# Editing an antibody against a clostridial nucleotide pyrophosphohydrolase

The target was a nucleotide pyrophosphohydrolase, or possibly one domain of it, from an unclassified Clostridium. Its site was a helical surface mixing hydrophobic, polar and charged side chains.

Target sequence: MLGDAIDKLAEYGDETYWRHYVKSSASDLVHLLSKTKEEKKSGKILESADRENFVELLADLIISADALSVSCGLDDSVSKEIKIRLKNI

Starting antibody Fv: VH: QVQLQQPGSELVRPGASVKLSCKASGYDILIWDTHWVKQRPGQGLEWIGNIDAETGKINYNEKFKRKATLTVDTSSNTAYMELSSLTSEDSAVYFCTVHDSYYWGQGTSVTVSS VL: DVVMTQTPLSLPVSLGDQASISCRSSQSLDYIFGDGRLHWYLQKPGQSPKLLIYKDSFRASGVPDRFSGSGSGTDFTLKISRVEAEDLGVYFCSQESFSSSTFGGGTKLEIK

Structure prediction before any mutation:
């Protein structure tokens, strides 16, 4: 999770607000991925003319997902699950 | 592929009501709020309102609050807008749109004629 | 309520010209704390609007690179570096909040 700044950000809206932003961020990323595949044979992000836009959209998704977890009271449970999965790598 | 299907046209009489459909395919209507937009001939776009099919929450533009009624039928994956007490001012093309207006239906042309 | 003000209302051009369309919001558009960013659409006669630019500057699928969006806060610009015949029509900006959506008044791009 992204620390105390996300806790403050999550207070700007309720669960419904952050669900909207997760949906929006994910949809925007899917559209950019589809665009990249249509424009490049490889479909690779690094070869995309829009690669810096991917940075912004990925950050948007991560931030909004973390804010949603906080707004739902799930942030500790999500953090534990992430740590469990990464420990076995 | 995301698509929004709307009937092409509706001819209605003054004082009547009409119920316009917007059938979604390629996604579940629960995912995105469905928005409705009015465009009179040669005019700009005017937002009517939106409906969140998951929560049932509806927001109306105050101008349309007594004119439009938004509903959804999740079993048919279809959003509806009912326009009541029709006048000539209601003659327009009505679009449905989703995902921050990324996807648009083709619009239904409503003609209110005596 | 966010008011979107678009200028000019009509933009006559010759093919090959650069075109620039302005959209100004009555409030700052703040993606992190507020609702949606600015989008640009082209509407040709008898058609629904078609997305050109979303989130201020991202080109939608199939949109040529002669279209670019820029701006932040309250001032946004759509530029077309070399106008082609297929670019003629009415351009709209929009923003979408959690509870509402607002469109600019439109700019008609037409031949001189």
């Amino acid at each position: 999770m992204l620390g105390d700044a996300i806790d403050k950000l999550a207070e700007y809206g309720d669960e419904t607000y952050w669900r909207h932003y997760v949906k929006s961020s994910a949809s925007d990323l899917v559209h950019l991925l589809s665009k990249t595949k249509e424009e490049k044979k490889s479909g690779k992000i690094l070869e995309s003319a829009d690669r810096e836009n991917f940075v912004e959209l990925l950050a948007d998704l991560i931030i909004s997902a973390d804010a949603l977890s906080v707004s739902c009271g799930l942030d500790d449970s999500v953090s534990k699950e992430i740590k469990i999965r990464l420990k076995n790598i | 592929q995301v698509q929004l299907q709307q009937p092409g046209s509706e001819l209605v009489r003054p004082g009547a009501s009409v119920k316009l459909s917007c059938k979604a395919s390629g996604y579940d209507i629960l995912i995105w709020d469905t928005h409705w937009v009015k465009q009179r001939p040669g005019q700009g776009l005017e937002w009517i309102g939106n409906i969140d099919a998951e929560t049932g929450k509806i927001n109306y533009n105050e101008k349309f609050k007594r004119k439009a009624t938004l509903t959804v039928d999740t079993s048919s994956n279809t959003a509806y807008m009912e326009l009541s007490s029709l006048t000539s001012e209601d003659s327009a093309v009505y679009f449905c749109t989703v995902h921050d207006s990324y996807y648009w239906g083709q619009g239904t042309s409503v003609t209110v004629s005596s | 309520d966010v008011v979107m003000t678009q200028t000019p209302l009509s933009l006559p051009v010759s093919l090959g010209d650069q075109a620039s369309i302005s959209c100004r919001s009555s409030q700052s558009l703040d993606y992190i704390f507020g609702d949606g960013r600015l989008h640009w659409y082209l509407q040709k006669p008898g058609q629904s609007p078609k997305l050109l630019i979303y989130k201020d500057s991202f080109r939608a699928s199939g949109v040529p690179d002669r279209f670019s969006g820029s701006g932040s806060g309250t001032d946004f610009t759509l530029k077309i570096s070399r106008v082609e015949a297929e670019d003629l029509g009415v351009y709209f900006c929009s923003q979408e909040s959690f509870s509402s959506s607002t469109f600019g008044g439109g700019t008609k791009l037409e031949i001189k």

All structures were computer models, and the effects on binding were predicted from them rather than measured. The prefixes H: and L: mark the binder's heavy and light chains, and target residues have no prefix. Numbering is sequential along each chain. Each design was compared with its parent, the best design up to that point.

## 1. H:H99Y, H:D100Y and L:I32P

After these edits, the binder was predicted to hold the target more tightly than the starting antibody did. In CDR-H3, H:Y99 extended the histidine's contact with S27 to D28 and H31, hydrogen bonding to D28 and the helix backbone. H:Y100 bonded to and rested against D28, whereas the aspartate had bonded to S24.

Tyrosine plausibly suited this acidic spot by offering a hydrogen-bond donor without a negative charge. L:P32 made no lasting contact in this model, though no edit's contribution was isolated. All three were carried forward.

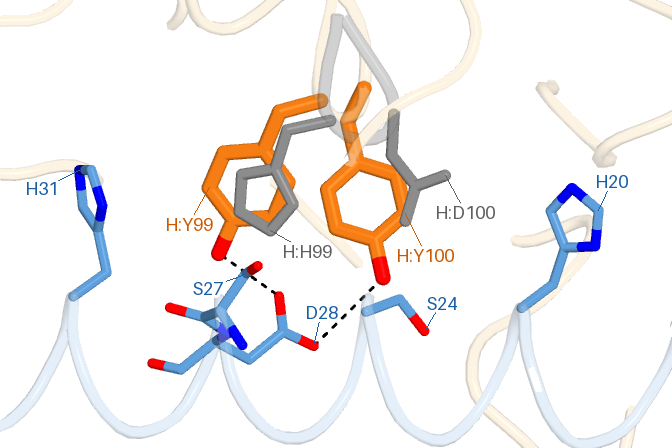
H:H99Y and H:D100Y near S24, S27, D28 and H31, with old side chains gray, new ones orange and target residues blue. Each close-up shows one of several predicted models, with close polar atoms joined by dashes; the description keeps to bonds found in a majority of the models.

## 2. L:R37K, L:F58V and L:R59K

As a result of these edits, predicted affinity was neither gained nor lost. L:K37 lacked the arginine's salt bridge to E56, and L:V58 only grazed N53, where phenylalanine had covered N53, E56 and L57. L:K59 no longer held a positive charge near K35, which may have offset those losses. The parent stayed.

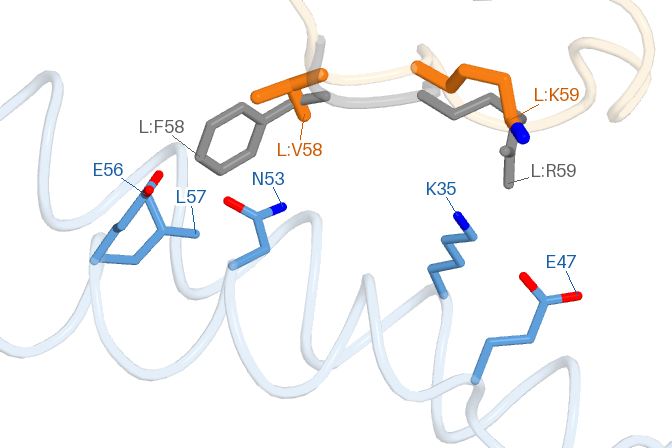
L:F58V and L:R59K with K35, N53, E56 and L57.

## 3. H:Y99R, L:F33L and L:F98S

Carrying these edits, the binder was predicted to bind far worse than the parent, and the design was dropped. In the parent, H:Y99 had bonded to S27 and D28, L:F33 had nestled among L9, W18, Y21 and I63, and L:F98 had leaned on Y17 and H20. Removing these rings together may have cost too much packing, but the variant could not be placed reliably.

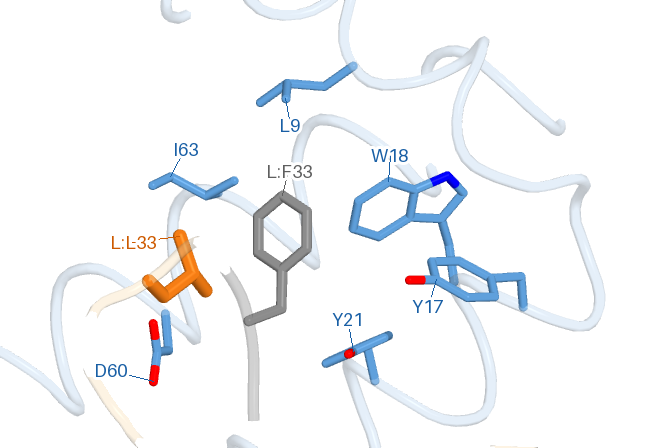
L:F33L laid onto the parent's pose, among L9, W18, Y21 and I63.

## 4. L:Y31D

The modeled complex suggested that L:Y31D tightened binding relative to the parent. In CDR-L1, the tyrosine had made no stable contact, whereas aspartate sat against Y21 and hydrogen bonded to it. A short acceptor apparently suited the target's tyrosine, even though L:K55 lost its salt bridge to D60 and L:D35 now lay near the acidic E56 and D60. This design became the parent.

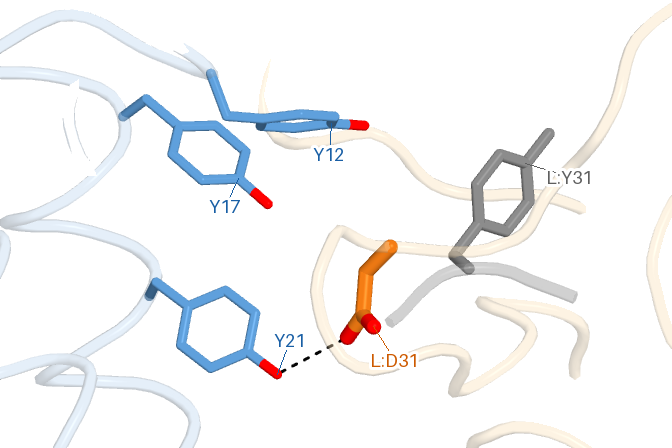
L:Y31D with Y12, Y17 and Y21.

## 5. H:Y99P, L:P32R and L:R59Y

These edits rendered the binder far less potent in predicted binding. Proline could not supply the hydroxyl of H:Y99, and arginine put a charge where L:P32 had come to rest against L9, Y12, Y17 and W18. L:R59 had made a backbone hydrogen bond to K35. Without a trustworthy pose, the cause remained uncertain, and the parent was kept.

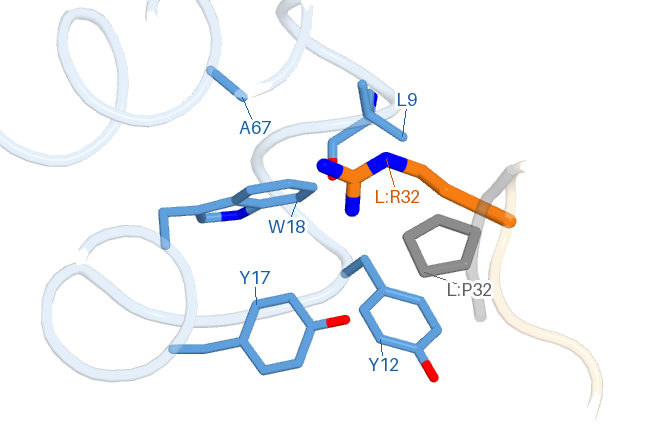
L:P32R laid onto the parent's pose, beside L9, Y12, Y17 and W18.

## 6. L:A60V

After L:A60V, the binder was expected to hold on about as tightly as the parent. This CDR-L2 alanine had only brushed H31 and K35, and valine likewise brushed H31, while H:Y99 lost its packing there. The position seemed too peripheral to matter much, and the parent stayed.

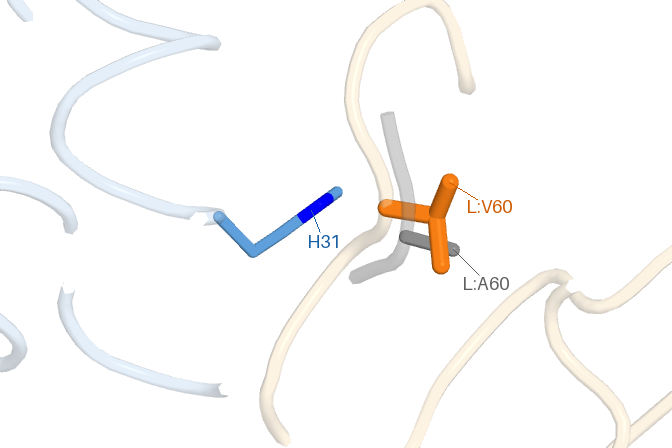
L:A60V beside H31.

## 7. H:Y99V, L:D31E and L:F58S

As a result of these edits, much predicted affinity was lost, and none was kept. Valine lacked the hydroxyl that H:Y99 had offered S27 and D28, glutamate lengthened the side chain that had met Y21, and serine removed the ring lying on N53 and L57. Any of these could have mattered, since no dependable complex emerged.

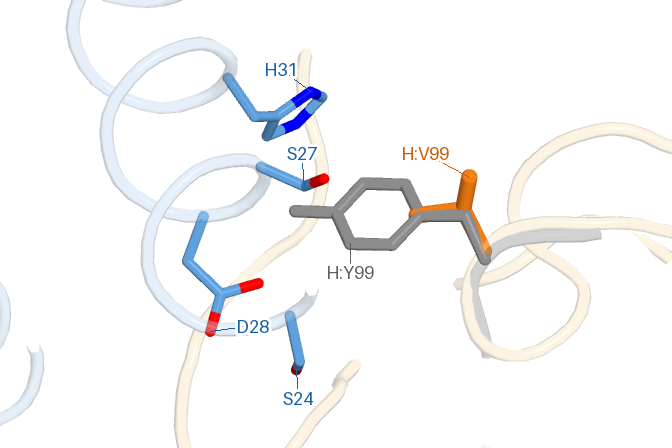
H:Y99V laid onto the parent's pose, near S24, S27, D28 and H31.

## 8. H:Y99H, L:D31F and L:P32I

Carrying these edits, the binder was computed to bind far worse than the parent, which stayed. H:99 and L:32 returned to their starting residues, giving up the tyrosine at D28 and the proline beside W18, while L:F31 could not replace the aspartate's hydrogen bond to Y21. The pose was too uncertain to show which change hurt.

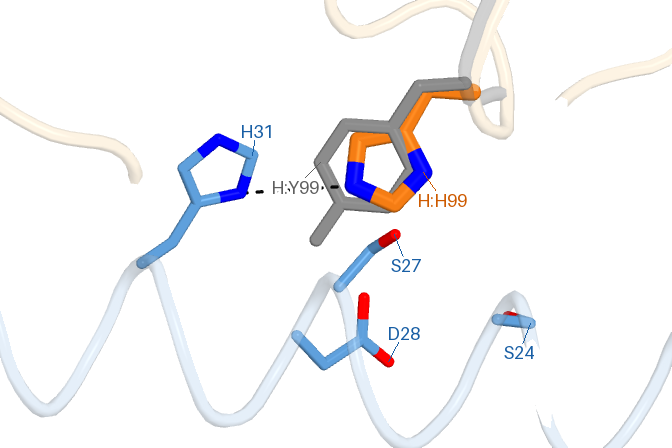
H:Y99H with S24, S27, D28 and H31.

## 9. H:L30V, H:E54F and L:D35Y

The modeled complex suggested that these edits loosened binding. L:Y35 replaced a potentially repulsive charge with hydrogen bonds to E56 and D60. However, H:F54 traded salt bridges with R19 and K23 for packing against R19, H:V30 lost the backbone bond to K23, and L:D31 lost its bond to Y21. The losses presumably outweighed the gain, and the parent stayed.

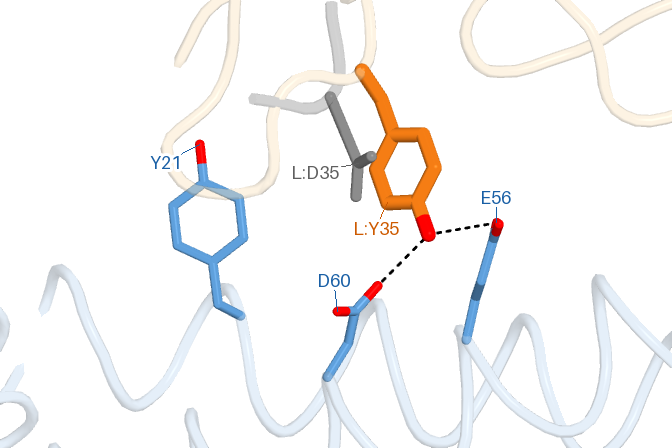
L:D35Y with Y21, E56 and D60.

## 10. H:L30F, H:Y99R and L:R37K

These edits left the binder far less potent in predicted binding and were discarded. H:L30 had bonded to K23 through its backbone, and L:R37 had only skimmed Y21 and S24. The well-connected H:Y99 was therefore a natural suspect, but it was not changed alone, and no reliable pose was available to check.

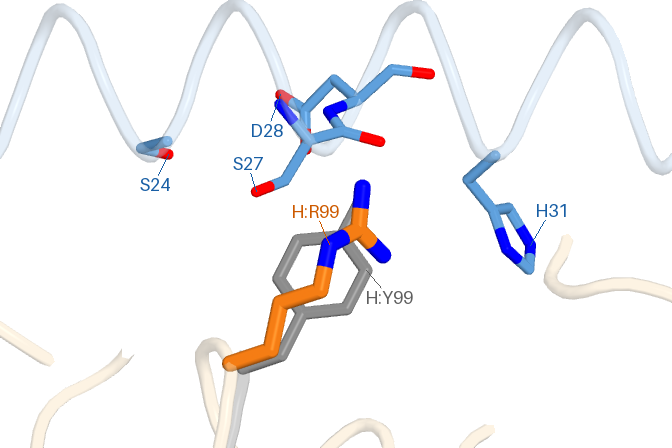
H:Y99R laid onto the parent's pose, near S24, S27, D28 and H31.

## 11. L:D35N

After L:D35N, the binder was predicted to hold the target more loosely than the parent did. Locally the chemistry looked favorable, as asparagine removed a negative charge near E56 and D60 and bonded to D60. Elsewhere, H:L30 and H:I31 lost backbone bonds to K23, and H:D33 lost its bond to H20. The local gain may have shifted the wider interface, and the edit was dropped.

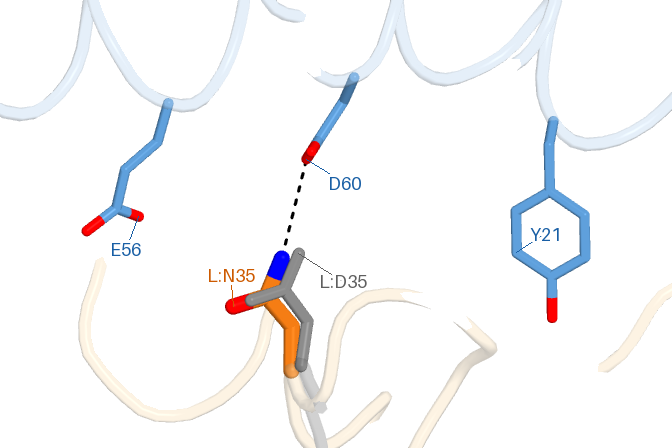
L:D35N with Y21, E56 and D60.

## 12. L:F33L, L:F58Y and L:A60V

As a result of these edits, predicted affinity was gained. L:L33 kept the phenylalanine's contacts with L9, W18, Y21 and I63 and also reached D60. L:Y58 preserved the packing against N53 and L57 while adding a hydrogen bond to E56, and L:K55 regained its salt bridge to D60.

L:V60 still only brushed H31 and had been neutral alone, so the benefit probably involved one or both of the other edits. All three entered the new parent.

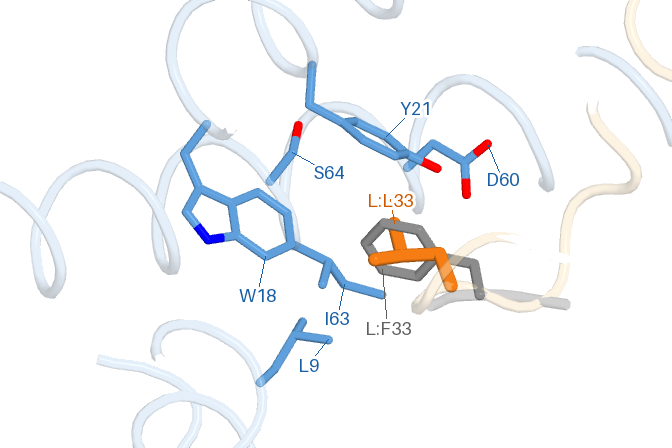
L:F33L among L9, W18, Y21, D60 and I63.

## 13. L:D35N, L:R37F and L:S99T

Carrying these edits, the binder was predicted to bind like the parent. L:N35 kept the aspartate's bond to Y21 and added one to D60, L:F37 lay against Y21 where arginine had only skimmed it, and L:99 remained out of steady contact. The added contacts did not explain the unchanged outcome, and the parent stayed.

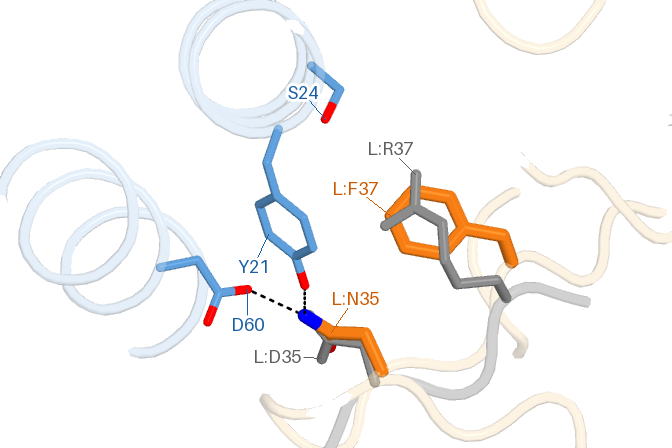
L:D35N and L:R37F with Y21, S24 and D60.

## 14. H:Y99F, H:Y102R and L:Y58S

The modeled complex suggested that these edits greatly loosened binding. H:F99 still lay against S27 and D28 but lost the tyrosine's hydrogen bonds, while H:R102 preserved the contacts with H31. L:S58 gave up L57 and E56 and scarcely reached N53. The missing hydroxyl at H:99 and ring at L:58 were both plausible causes, and the design was dropped.

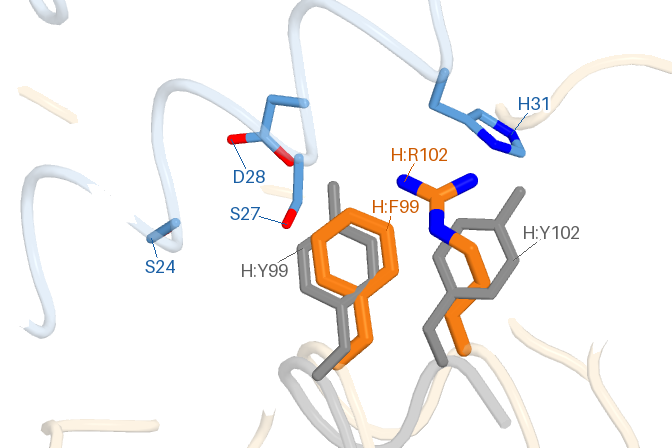
H:Y99F and H:Y102R with S24, S27, D28 and H31.

## 15. H:Y99N, L:D31L and L:L33F

These edits rendered the binder less potent in predicted binding. H:N99 bonded to S27 and H31 but no longer to D28, L:L31 lost hold of Y21, and L:F33 kept the hydrophobic contacts without reaching D60. Weaker anchoring at D28 and Y21 was a likely explanation, and the parent stayed.

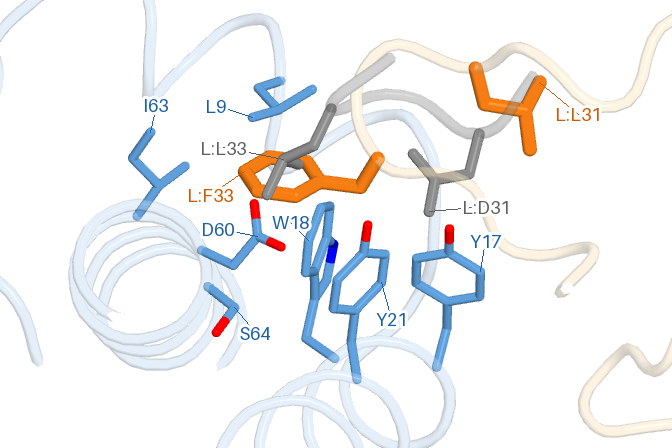
L:L33F and L:D31L with L9, W18, Y21, D60 and I63.

## 16. H:Y100H, L:R37F and L:S99T

After these edits, the binder was predicted to hold on far more loosely than the parent. H:H100 kept a hydrogen bond to D28 but lost the tyrosine's packing against S24 and D28. Neither edited light-chain residue made lasting contact, and L:D31 let go of Y21. Both light-chain edits had been tolerated in design 13, which pointed toward H:Y100H without isolating it. None was kept.

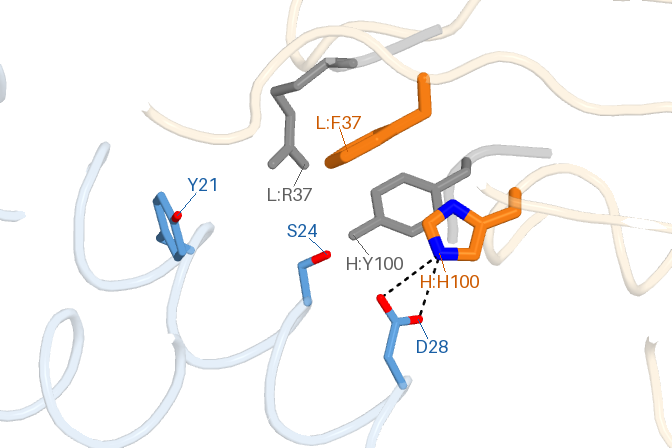
H:Y100H and L:R37F with Y21, S24 and D28.

## What the predictions favored

Design 12 was the best overall, carrying H:H99Y, H:D100Y, L:Y31D, L:I32P, L:F33L, L:F58Y and L:A60V. It was predicted to bind far better than the start, with moderate confidence in its modeled interface.

Final sequence: VH: QVQLQQPGSELVRPGASVKLSCKASGYDILIWDTHWVKQRPGQGLEWIGNIDAETGKINYNEKFKRKATLTVDTSSNTAYMELSSLTSEDSAVYFCTVYYSYYWGQGTSVTVSS VL: DVVMTQTPLSLPVSLGDQASISCRSSQSLDDPLGDGRLHWYLQKPGQSPKLLIYKDSYRVSGVPDRFSGSGSGTDFTLKISRVEAEDLGVYFCSQESFSSSTFGGGTKLEIK

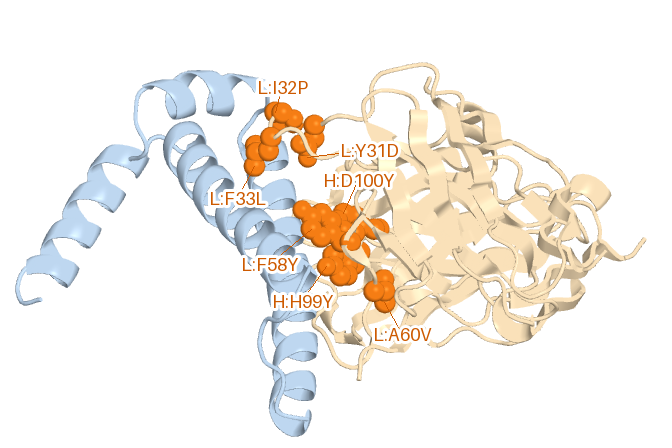
The whole final complex, with the target pale blue, the binder pale orange and side chains that differ from the start as orange spheres.

Around S24, S27 and D28, the predictions favored tyrosines at H:99 and H:100, which could both pack and hydrogen bond. The hydrophobic patch around L9 and W18 suited nonpolar L:P32 and L:L33, with a short acceptor, L:D31, meeting Y21. Tyrosine at L:58 covered N53 and L57 and bonded to E56, although valine had been tolerated in one combination. Unchanged residues supported these contacts, including H:W32 at S27, H:Y102 at H31 and L:F98 at Y17 and H20. H:E54 formed salt bridges with R19 and K23, as did L:K55 with D28 and D60.

The predictions argued against replacing H:Y99, H:Y100 or L:D31, since every design that did so fared worse, though always with other edits present. They also gave no support to removing the charge at H:54 or neutralizing L:D35, where new local hydrogen bonds never produced a better design.